# Shaping a minibinder against a bacterial signal transduction protein

An arginine rises from a β-strand of the target, a charged landmark among mostly hydrophobic neighbours. The target is a putative signal transduction protein from Gammaproteobacteria, and the binder is a three-helix minibinder of 93 residues. All structures and binding outcomes here are a model's predictions, with no laboratory measurement behind them.

Target sequence: MLTTLIYRSHIRDDEPVKKIEEMVSIANRRNMRSDVTGILLFNGSHFFQLLEGPEEQVQMIYWAICQDPRHYNIVELLCDYAPARRFGKAGMELFDLRLHERDDVLQAVFDKGTSNFS

Starting binder: SVSEEQLSRFLGVLEIIAEKLPQMFEEIEELEEEGEFSEEEIREMRDELKDEFYNFRDIVILAGKKLFGLFSPRRKRRFRNIARQVEELERDL

Folding the sequences together gives this model.
């Protein structure tokens, strides 16, 4: 059974931007192994994250995120049955809105996220 | 280059959140009417959800500033609908 889960969390003030890229790389590998699609929206201080995939895997990943000291003030916004995949293939996509100022900057962020996984 | 599928997925996430937030505020109003929580507890719930809303609004504003020009006409319509939902909810706060 497929599940879509959306939650919001804060990043601790002392986490560097480079650590966010490393976190995404680790999450991408984890999600690929678990057949889970992740989409992460980041505005500089807050994450909104979508997880979509097999219910048991989504719940296990979310539980692990809740235990991770790098996140706090975690709020679940939605957890619903998903009749089909809507958000693409397994992995993790980051949309870091601080870095998207022009088309070439937008492309660099998407390419960087992809290259971090190869 | 940025794919149409990537932009569509981004908008899909925004659409889900924009629909859910008003429902969460309605849930707090229902709890308040039921009377099982103190006025202080209700105020804390509402204040926390307001913080959630403003954080989401900031993402929508940034997406408009940085990504709107990349959207197809269909995706521009989707984004405008999201922005309208955010604006309507803000007026009700």
């Amino acid at each position: 059974m497929l599940t879509t889960l959306i939650y919001r969390s804060h990043i601790r003030d002392d986490e560097p931007v480079k650590k966010i890229e490393e976190m995404v790389s680790i999450a991408n590998r984890r999600n690929m192994r678990s057949d889970v699609t992740g989409i992460l929206l980041f505005n500089g201080s807050h994450f909104f994250q979508l997880l979509e995939g097999p219910e048991e895997q989504v719940q296990m990943i979310y539980w692990a995120i809740c235990q991770d000291p790098r996140h706090y003030n975690i709020v679940e916004l939605l957890c619903d049955y998903a009749p089909a995949r809507r958000f693409g293939k397994a992995g993790m996509e980051l949309f870091d809105l601080r870095l998207h100022e022009r088309d070439d900057v937008l492309q660099a962020v998407f390419d960087k996220g992809t290259s971090n996984f190869s | 280059s940025v794919s149409e599928e990537q932009l569509s997925r981004f908008l899909g996430v925004l659409e889900i959140i924009a629909e859910k937030l008003p429902q969460m505020f309605e849930e707090i109003e229902e709890l308040e009417e039921e009377g099982e929580f103190s006025e202080e507890e209700i105020r804390e719930m509402r204040d926390e959800l307001k913080d959630e809303f403003y954080n989401f609004r900031d993402i929508v504003i940034l997406a408009g500033k940085k990504l709107f020009g990349l959207f197809s006409p269909r995706r521009k319509r989707r984004f405008r609908n999201i922005a309208r939902q955010v604006e309507e909810l803000e007026r009700d706060l």

Each round makes replacements in the reference, the best binder so far, and compares the result with it. The starting binder is the first reference.

## Round 1: Ile17→Leu

Ile17, in binder helix 1, rests against target Ile6 and Phe48, so what does Ile17→Leu do? Predicted binding is essentially unchanged, and the reference stays. Leucine keeps target Ile6 and trades Phe48 for Leu77, suggesting that this hydrophobic patch accepts either branching pattern.

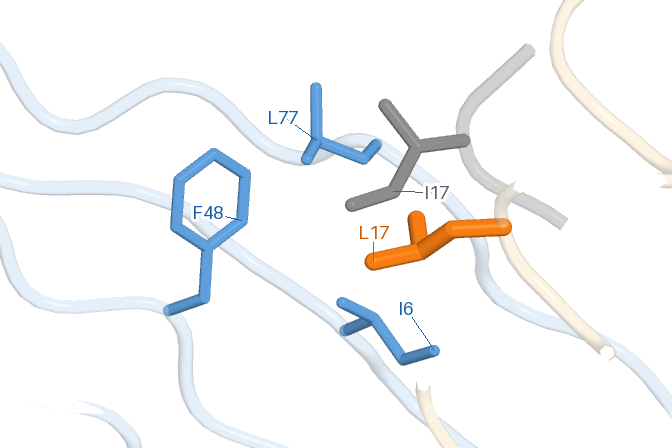
Ile17→Leu is shown with the old side chain in gray, the new one in orange, and target Ile6, Phe48 and Leu77 in blue. In every panel, a dashed line is a polar contact in that particular model; the description keeps to bonds found in a majority of the models.

## Round 2: Leu67→Tyr

Leu67, in binder helix 2, only grazes target Leu97. What follows from Leu67→Tyr? It is predicted to strengthen binding greatly, and the variant becomes the reference. Tyrosine lies against target Phe95 and Leu97, while binder Lys66 gains a hydrogen bond to the backbone of target Asp96. The larger ring probably covers hydrophobic surface that leucine hardly reaches.

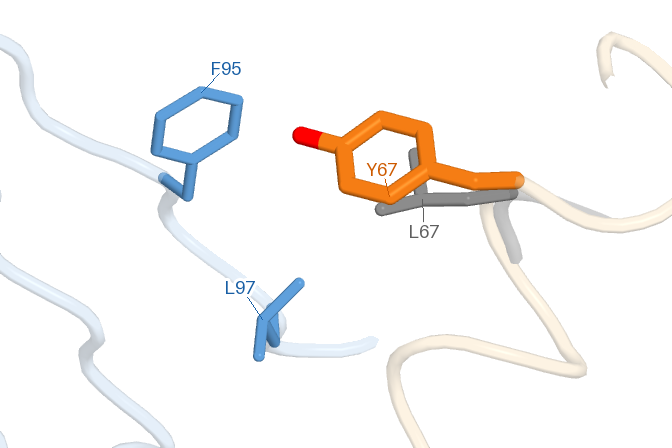
Leu67→Tyr appears beside target Phe95 and Leu97, with the old binder overlaid on the new pose.

## Round 3: Val13→Lys + Lys65→Trp

Val13, in binder helix 1, nestles among target Ile39, Leu50 and Phe87, while Lys65 in binder helix 2 brushes target Phe117. How does Val13→Lys + Lys65→Trp fare? The pair is predicted to be severely damaging and is dropped. The binder cannot be placed reliably, so its new contacts are unknown. Burying a charge in valine's hydrophobic pocket is a plausible cause, although the bulky tryptophan may contribute.

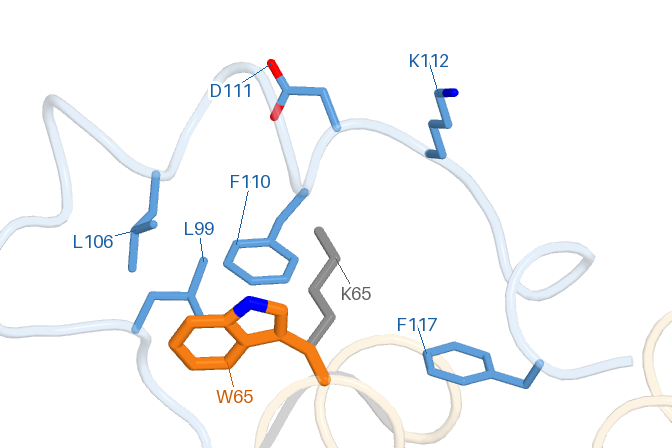
Lys65→Trp is overlaid on the earlier pose near target Leu99, Leu106, Phe110 and Phe117.

## Round 4: Ala63→Gln + Phe79→Met

What about Ala63→Gln + Phe79→Met, given that the helix 2 alanine skims target Leu97 and the helix 3 phenylalanine leans on target Phe117? The result is computed to be strongly unfavorable, leaving the reference in place. No trustworthy bound arrangement emerges. Glutamine may crowd a tight, nonpolar space, or the lost ring may matter, but the two effects cannot be separated.

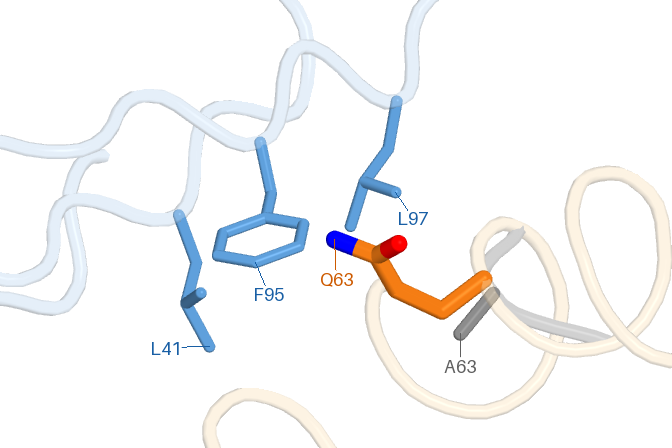
Ala63→Gln is overlaid on the earlier pose beside target Leu41, Phe95 and Leu97.

## Round 5: Arg80→Met + Glu87→Leu

In binder helix 3, Arg80 lightly meets target Phe117 and Ser118, and Glu87 hydrogen-bonds to target Thr114 and the Ser115 backbone. What comes of Arg80→Met + Glu87→Leu? The pair is predicted to be tolerated, without gain, and is not kept. Neither new side chain holds a lasting contact, so the original polar links probably contribute little.

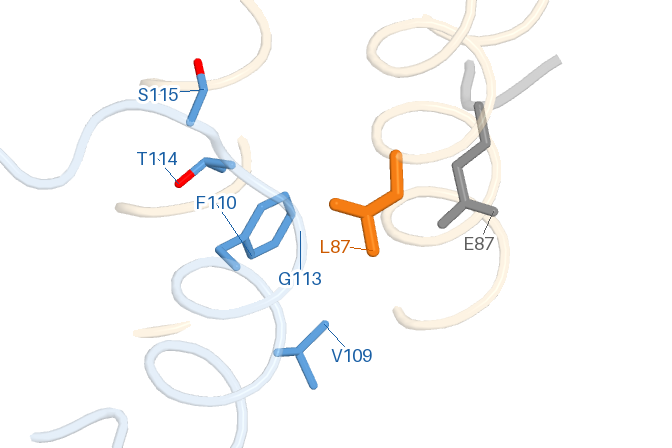
Glu87→Leu is shown near target Phe110, Thr114 and Ser115.

## Round 6: Ile16→Gln + Met24→Trp

Along binder helix 1, Ile16 contacts target Ile6 and Phe87, and Met24 contacts target Leu77. Where does Ile16→Gln + Met24→Trp lead? It is expected to reduce affinity sharply, and the reference stands. Glutamine retains target Phe87 but loses Ile6, while tryptophan covers target Glu76 and Leu77. A polar amide on hydrophobic surface is a likely cost, though tryptophan could share the blame.

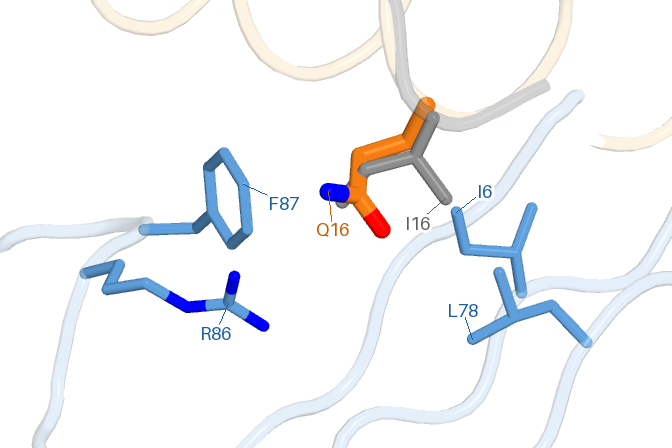
Ile16→Gln appears with target Ile6, Leu78, Arg86 and Phe87.

## Round 7: Arg80→Ile

Binder Arg80, in helix 3, just reaches target Phe117 and Ser118. Does Arg80→Ile alone alter anything? It is computed to be neutral, so arginine stays. Like methionine before it, isoleucine finds no stable partner on the target, which suggests a peripheral position.

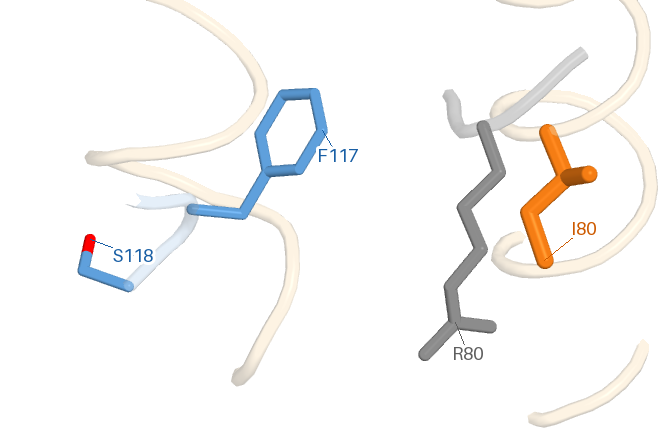
Arg80→Ile is drawn with target Phe117 and Ser118.

## Round 8: Ile16→Met + Ala63→Leu

With binder Ile16 against target Ile6 and Phe87, and binder Ala63 grazing target Leu97, what does Ile16→Met + Ala63→Leu bring? Predicted binding is reduced, and neither replacement is retained. Methionine adds target Thr4, Leu78 and Arg86 to the old partners, but leucine only skims target Phe95 and Leu97, and binder Leu62 loses its hold on that same Leu97. Extra bulk at either position may unsettle nearby packing despite the added contacts.

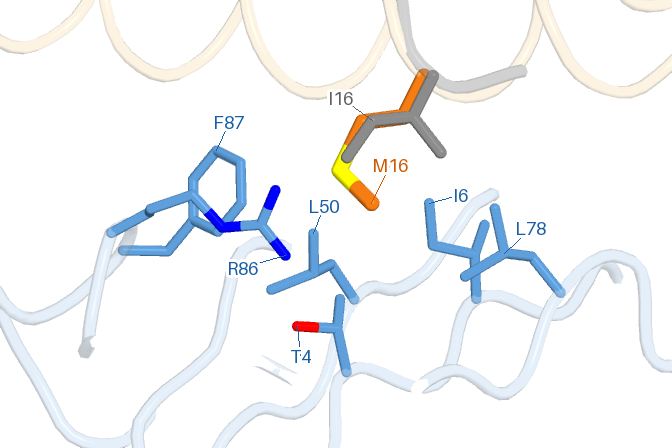
Ile16→Met is shown among target Thr4, Ile6, Leu78, Arg86 and Phe87.

## Round 9: Arg9→Lys

Arg9, in binder helix 1, lies along target Ile39 and Phe87 and forms a salt bridge with target Glu93. How does Arg9→Lys compare? Predicted binding stays about level, and the reference keeps arginine. Lysine loses target Ile39 but preserves the Phe87 contact and the salt bridge, so a positive charge on a long side chain appears sufficient.

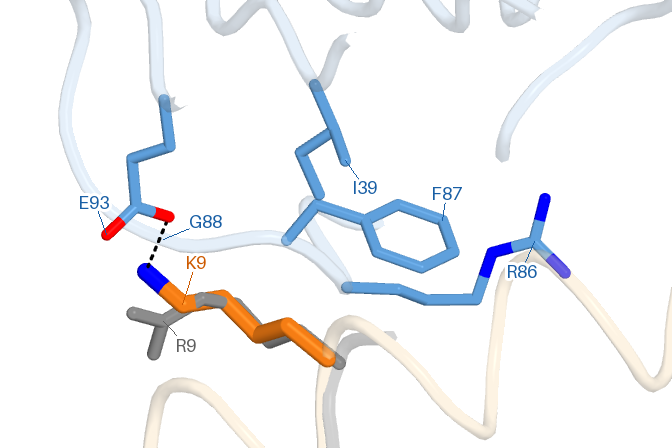
Arg9→Lys appears beside target Ile39, Phe87 and Glu93.

## Round 10: Phe10→Arg + Arg57→Gly

Phe10, in binder helix 1, sits against target Leu41, Phe95 and Leu97, whereas Arg57 in binder helix 2 scarcely meets target Gly113. What is the effect of Phe10→Arg + Arg57→Gly? The pair is predicted to weaken binding greatly and is discarded. The new arginine forms a salt bridge with target Glu93 and keeps Phe95, but loses both leucines; glycine makes no steady contact. The bridge probably cannot repay the lost hydrophobic packing, and glycine may also loosen its helix.

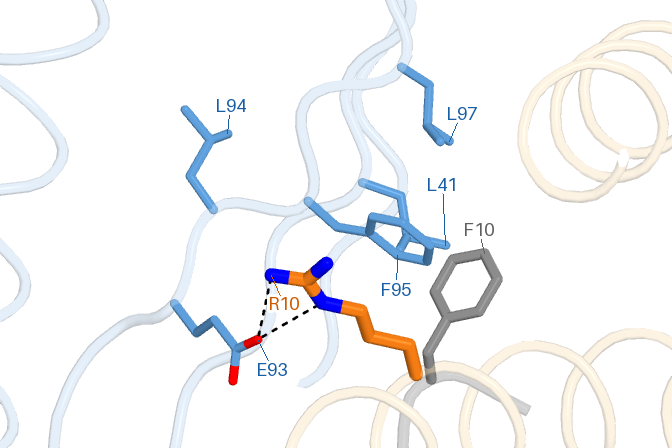
Phe10→Arg is drawn with target Leu41, Glu93, Phe95 and Leu97.

## Round 11: Ile16→Leu + Lys65→Val

Binder Ile16 rests on target Ile6 and Phe87, and binder Lys65 brushes target Phe117. How does Ile16→Leu + Lys65→Val turn out? It is expected to enhance affinity, and both replacements enter the reference. Leucine keeps isoleucine's partners, while valine settles on target Leu99. Binder Ile61 and Leu62 also gain target Phe110, and binder Ala83 gains target Thr114. Closer hydrophobic packing along helix 2 may explain the benefit, though neither replacement is tested alone.

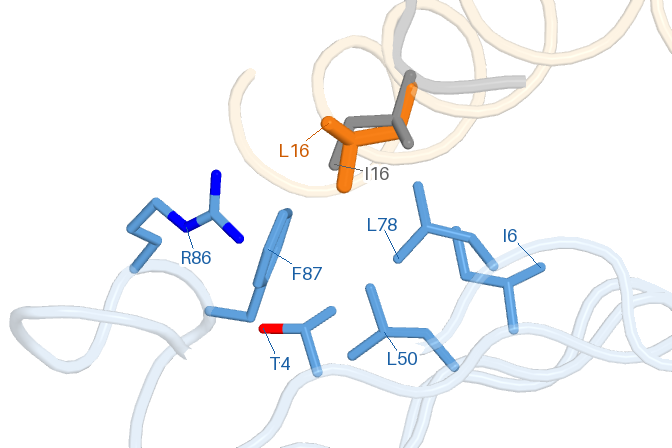
Ile16→Leu is shown among target Ile6, Leu50, Leu78 and Phe87.

## Round 12: Phe79→Arg

What happens when Phe79→Arg replaces the helix 3 ring that leans on target Phe117? Predicted binding is greatly reduced, so phenylalanine remains. The complex is too uncertain for its contacts to be read. A charged side chain probably suits this nonpolar spot poorly, whether it disturbs the interface or the binder's own packing.

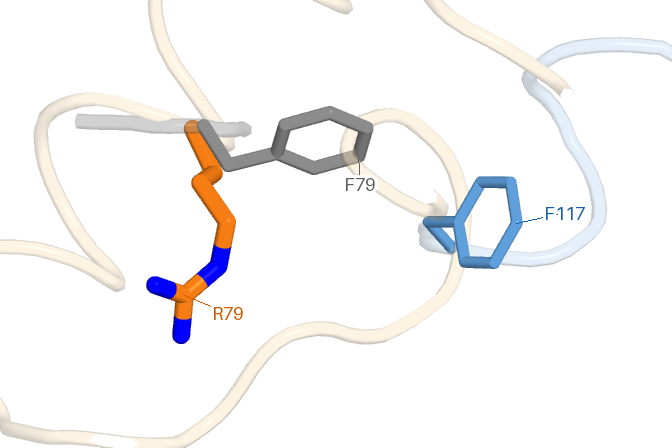
Phe79→Arg is overlaid on the earlier pose beside target Phe117.

## Round 13: Glu52→Asn + Phe79→Val

Glu52, in binder helix 2, touches target Val75 and forms a salt bridge with Arg8, the target's landmark arginine. Binder Phe79 still meets target Phe117. What does Glu52→Asn + Phe79→Val do? The pair is predicted to be tolerated but no better, and the reference holds.

Asparagine hydrogen-bonds to target Arg8 and touches Leu77, while binder Asp51 takes over the salt bridge. Valine has no persistent target contact. Unless the two effects cancel, binder position 79 can do without a ring, which points suspicion in round 4 toward Ala63→Gln.

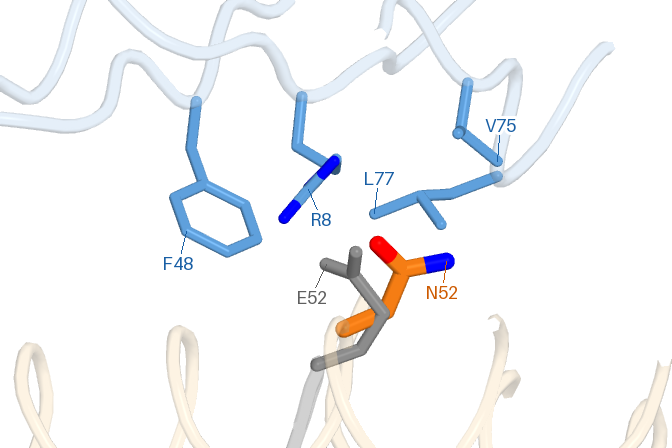
Glu52→Asn appears with target Arg8, Phe48, Val75 and Leu77.

## Round 14: Leu16→Ser + Gly64→Leu

Binder Leu16 contacts target Ile6 and Phe87, and Gly64 in binder helix 2 just reaches target Phe117. How does Leu16→Ser + Gly64→Leu fare? It is computed to be highly unfavorable and is set aside. Serine only grazes its target neighbours, and the new leucine finds no steady partner. Binder Val65 loses target Leu99, while target Phe117 shifts from binder Phe68 and Phe79 to binder Arg57 and Val60. An underfilled pocket at position 16 and crowding at 64 are both plausible causes.

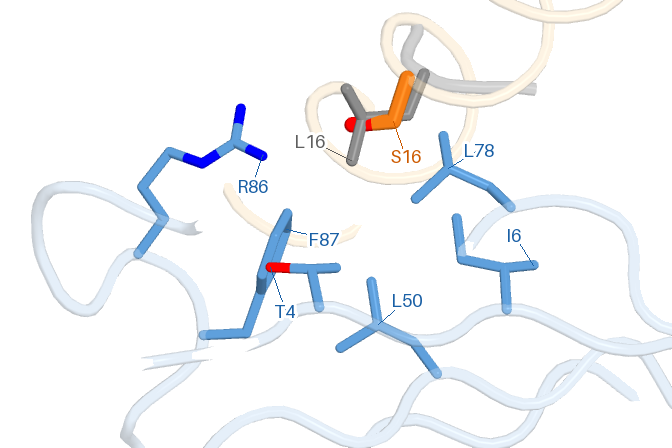
Leu16→Ser is drawn among target Ile6, Leu78, Arg86 and Phe87.

## Round 15: Lys20→Arg + Glu52→Val

Lys20, in binder helix 1, lies across target Leu77 and Leu78, while binder Glu52 pairs with target Arg8 and touches Val75. What follows from Lys20→Arg + Glu52→Val? The combination is predicted to be advantageous and becomes the reference. The new arginine hydrogen-bonds to the backbone of target Leu77, and valine fits against target Arg8, Phe48, Val75 and Leu77. Target Arg8 gains a salt bridge from binder Asp51 and a hydrogen bond from binder Asn55. The backbone bond, the wider nonpolar packing or both may account for the gain.

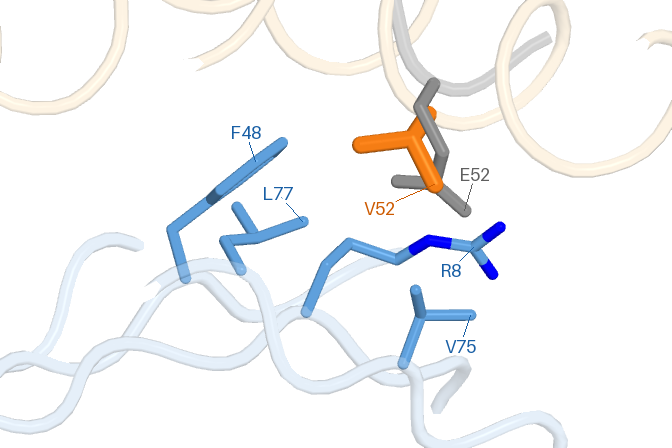
Glu52→Val is shown with target Arg8, Phe48, Val75 and Leu77.

## Round 16: Val2→Ser + Glu48→Met

Val2, in the binder's opening loop, skims target Phe95, and Glu48 in binder helix 2 rests on target Val75. Does Val2→Ser + Glu48→Met shift the balance? Predicted binding is about the same, so neither is adopted. Serine makes no regular contact and methionine keeps target Val75, suggesting that these edge positions are permissive.

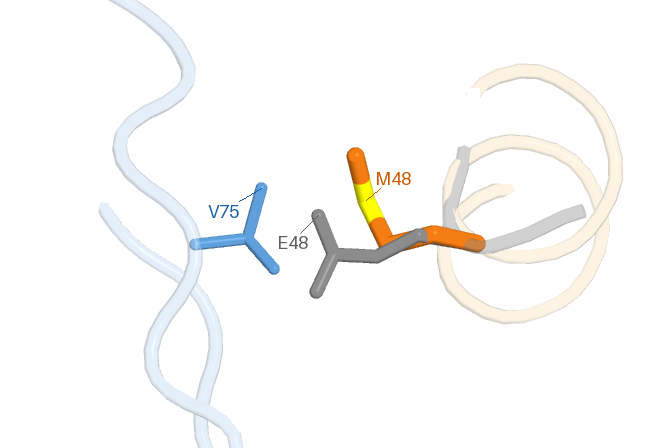
Glu48→Met appears beside target Val75.

## Round 17: Ile59→Ser + Ile61→Gln

Binder Ile59 contacts target Leu41, Asn43, Phe48 and Leu97, and its helix 2 neighbour Ile61 contacts target Phe110, Gly113 and Thr114. What comes of Ile59→Ser + Ile61→Gln? The pair is computed to be roughly neutral, and the reference remains. Serine only brushes target Asn43, Phe48 and Leu97, while glutamine keeps target Phe110 and Thr114. The contacts do not explain why so much lost packing costs so little.

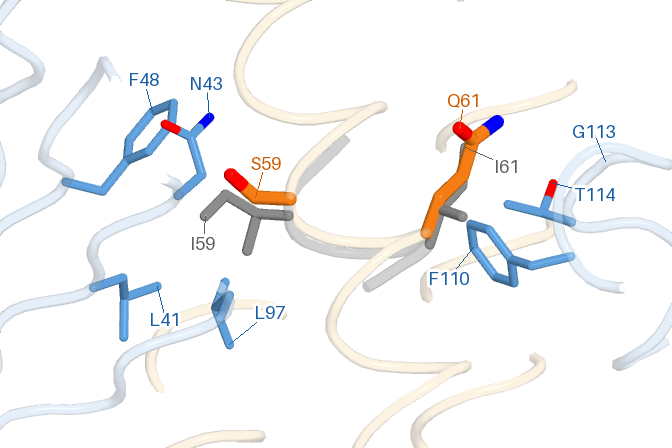
Ile59→Ser + Ile61→Gln is drawn with target Leu41, Asn43, Phe48, Leu97, Phe110 and Thr114.

## The resulting design and what the target wants

The best design carries Ile16→Leu + Lys20→Arg + Glu52→Val + Lys65→Val + Leu67→Tyr. Its predicted binding is greatly improved over the start, and its interface is modelled with confidence.

Final binder: SVSEEQLSRFLGVLELIAERLPQMFEEIEELEEEGEFSEEEIREMRDELKDVFYNFRDIVILAGVKYFGLFSPRRKRRFRNIARQVEELERDL

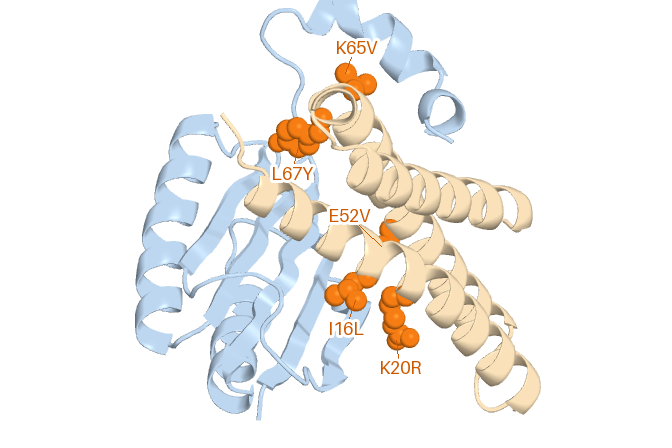
The whole final complex shows the target in pale blue and the binder in pale orange, with side chains that differ from the start as orange spheres.

The predictions favor a broad hydrophobic face fitted to the target's strands. Aromatic rings at binder positions 10 and 67 cover target Phe95 and Leu97, and Tyr67 is the only replacement shown to help by itself. Branched nonpolar side chains suit binder position 13, against target Ile39 and Leu50, and position 16, against target Ile6 and Phe87. Valine fits at 52, beside target Phe48 and Val75, and at 65, beside target Leu99, Leu106 and Phe110. Apart from Tyr67, these preferences are inferred from paired replacements.

Around that face, the favored design places polar partners. A positive charge at binder position 9 meets target Glu93, binder Asp51 and Asn55 engage target Arg8, and binder Arg20 and Lys66 hydrogen-bond to the target backbone. Binder positions 2, 17, 48, 59, 61, 80 and 87 accept the alternatives tried.

The predictions argue most directly against arginine at binder position 79, where phenylalanine or valine serves. More tentatively, they disfavor positive charge at 10 and 13, polar side chains at 16, and added bulk at 63 and 64.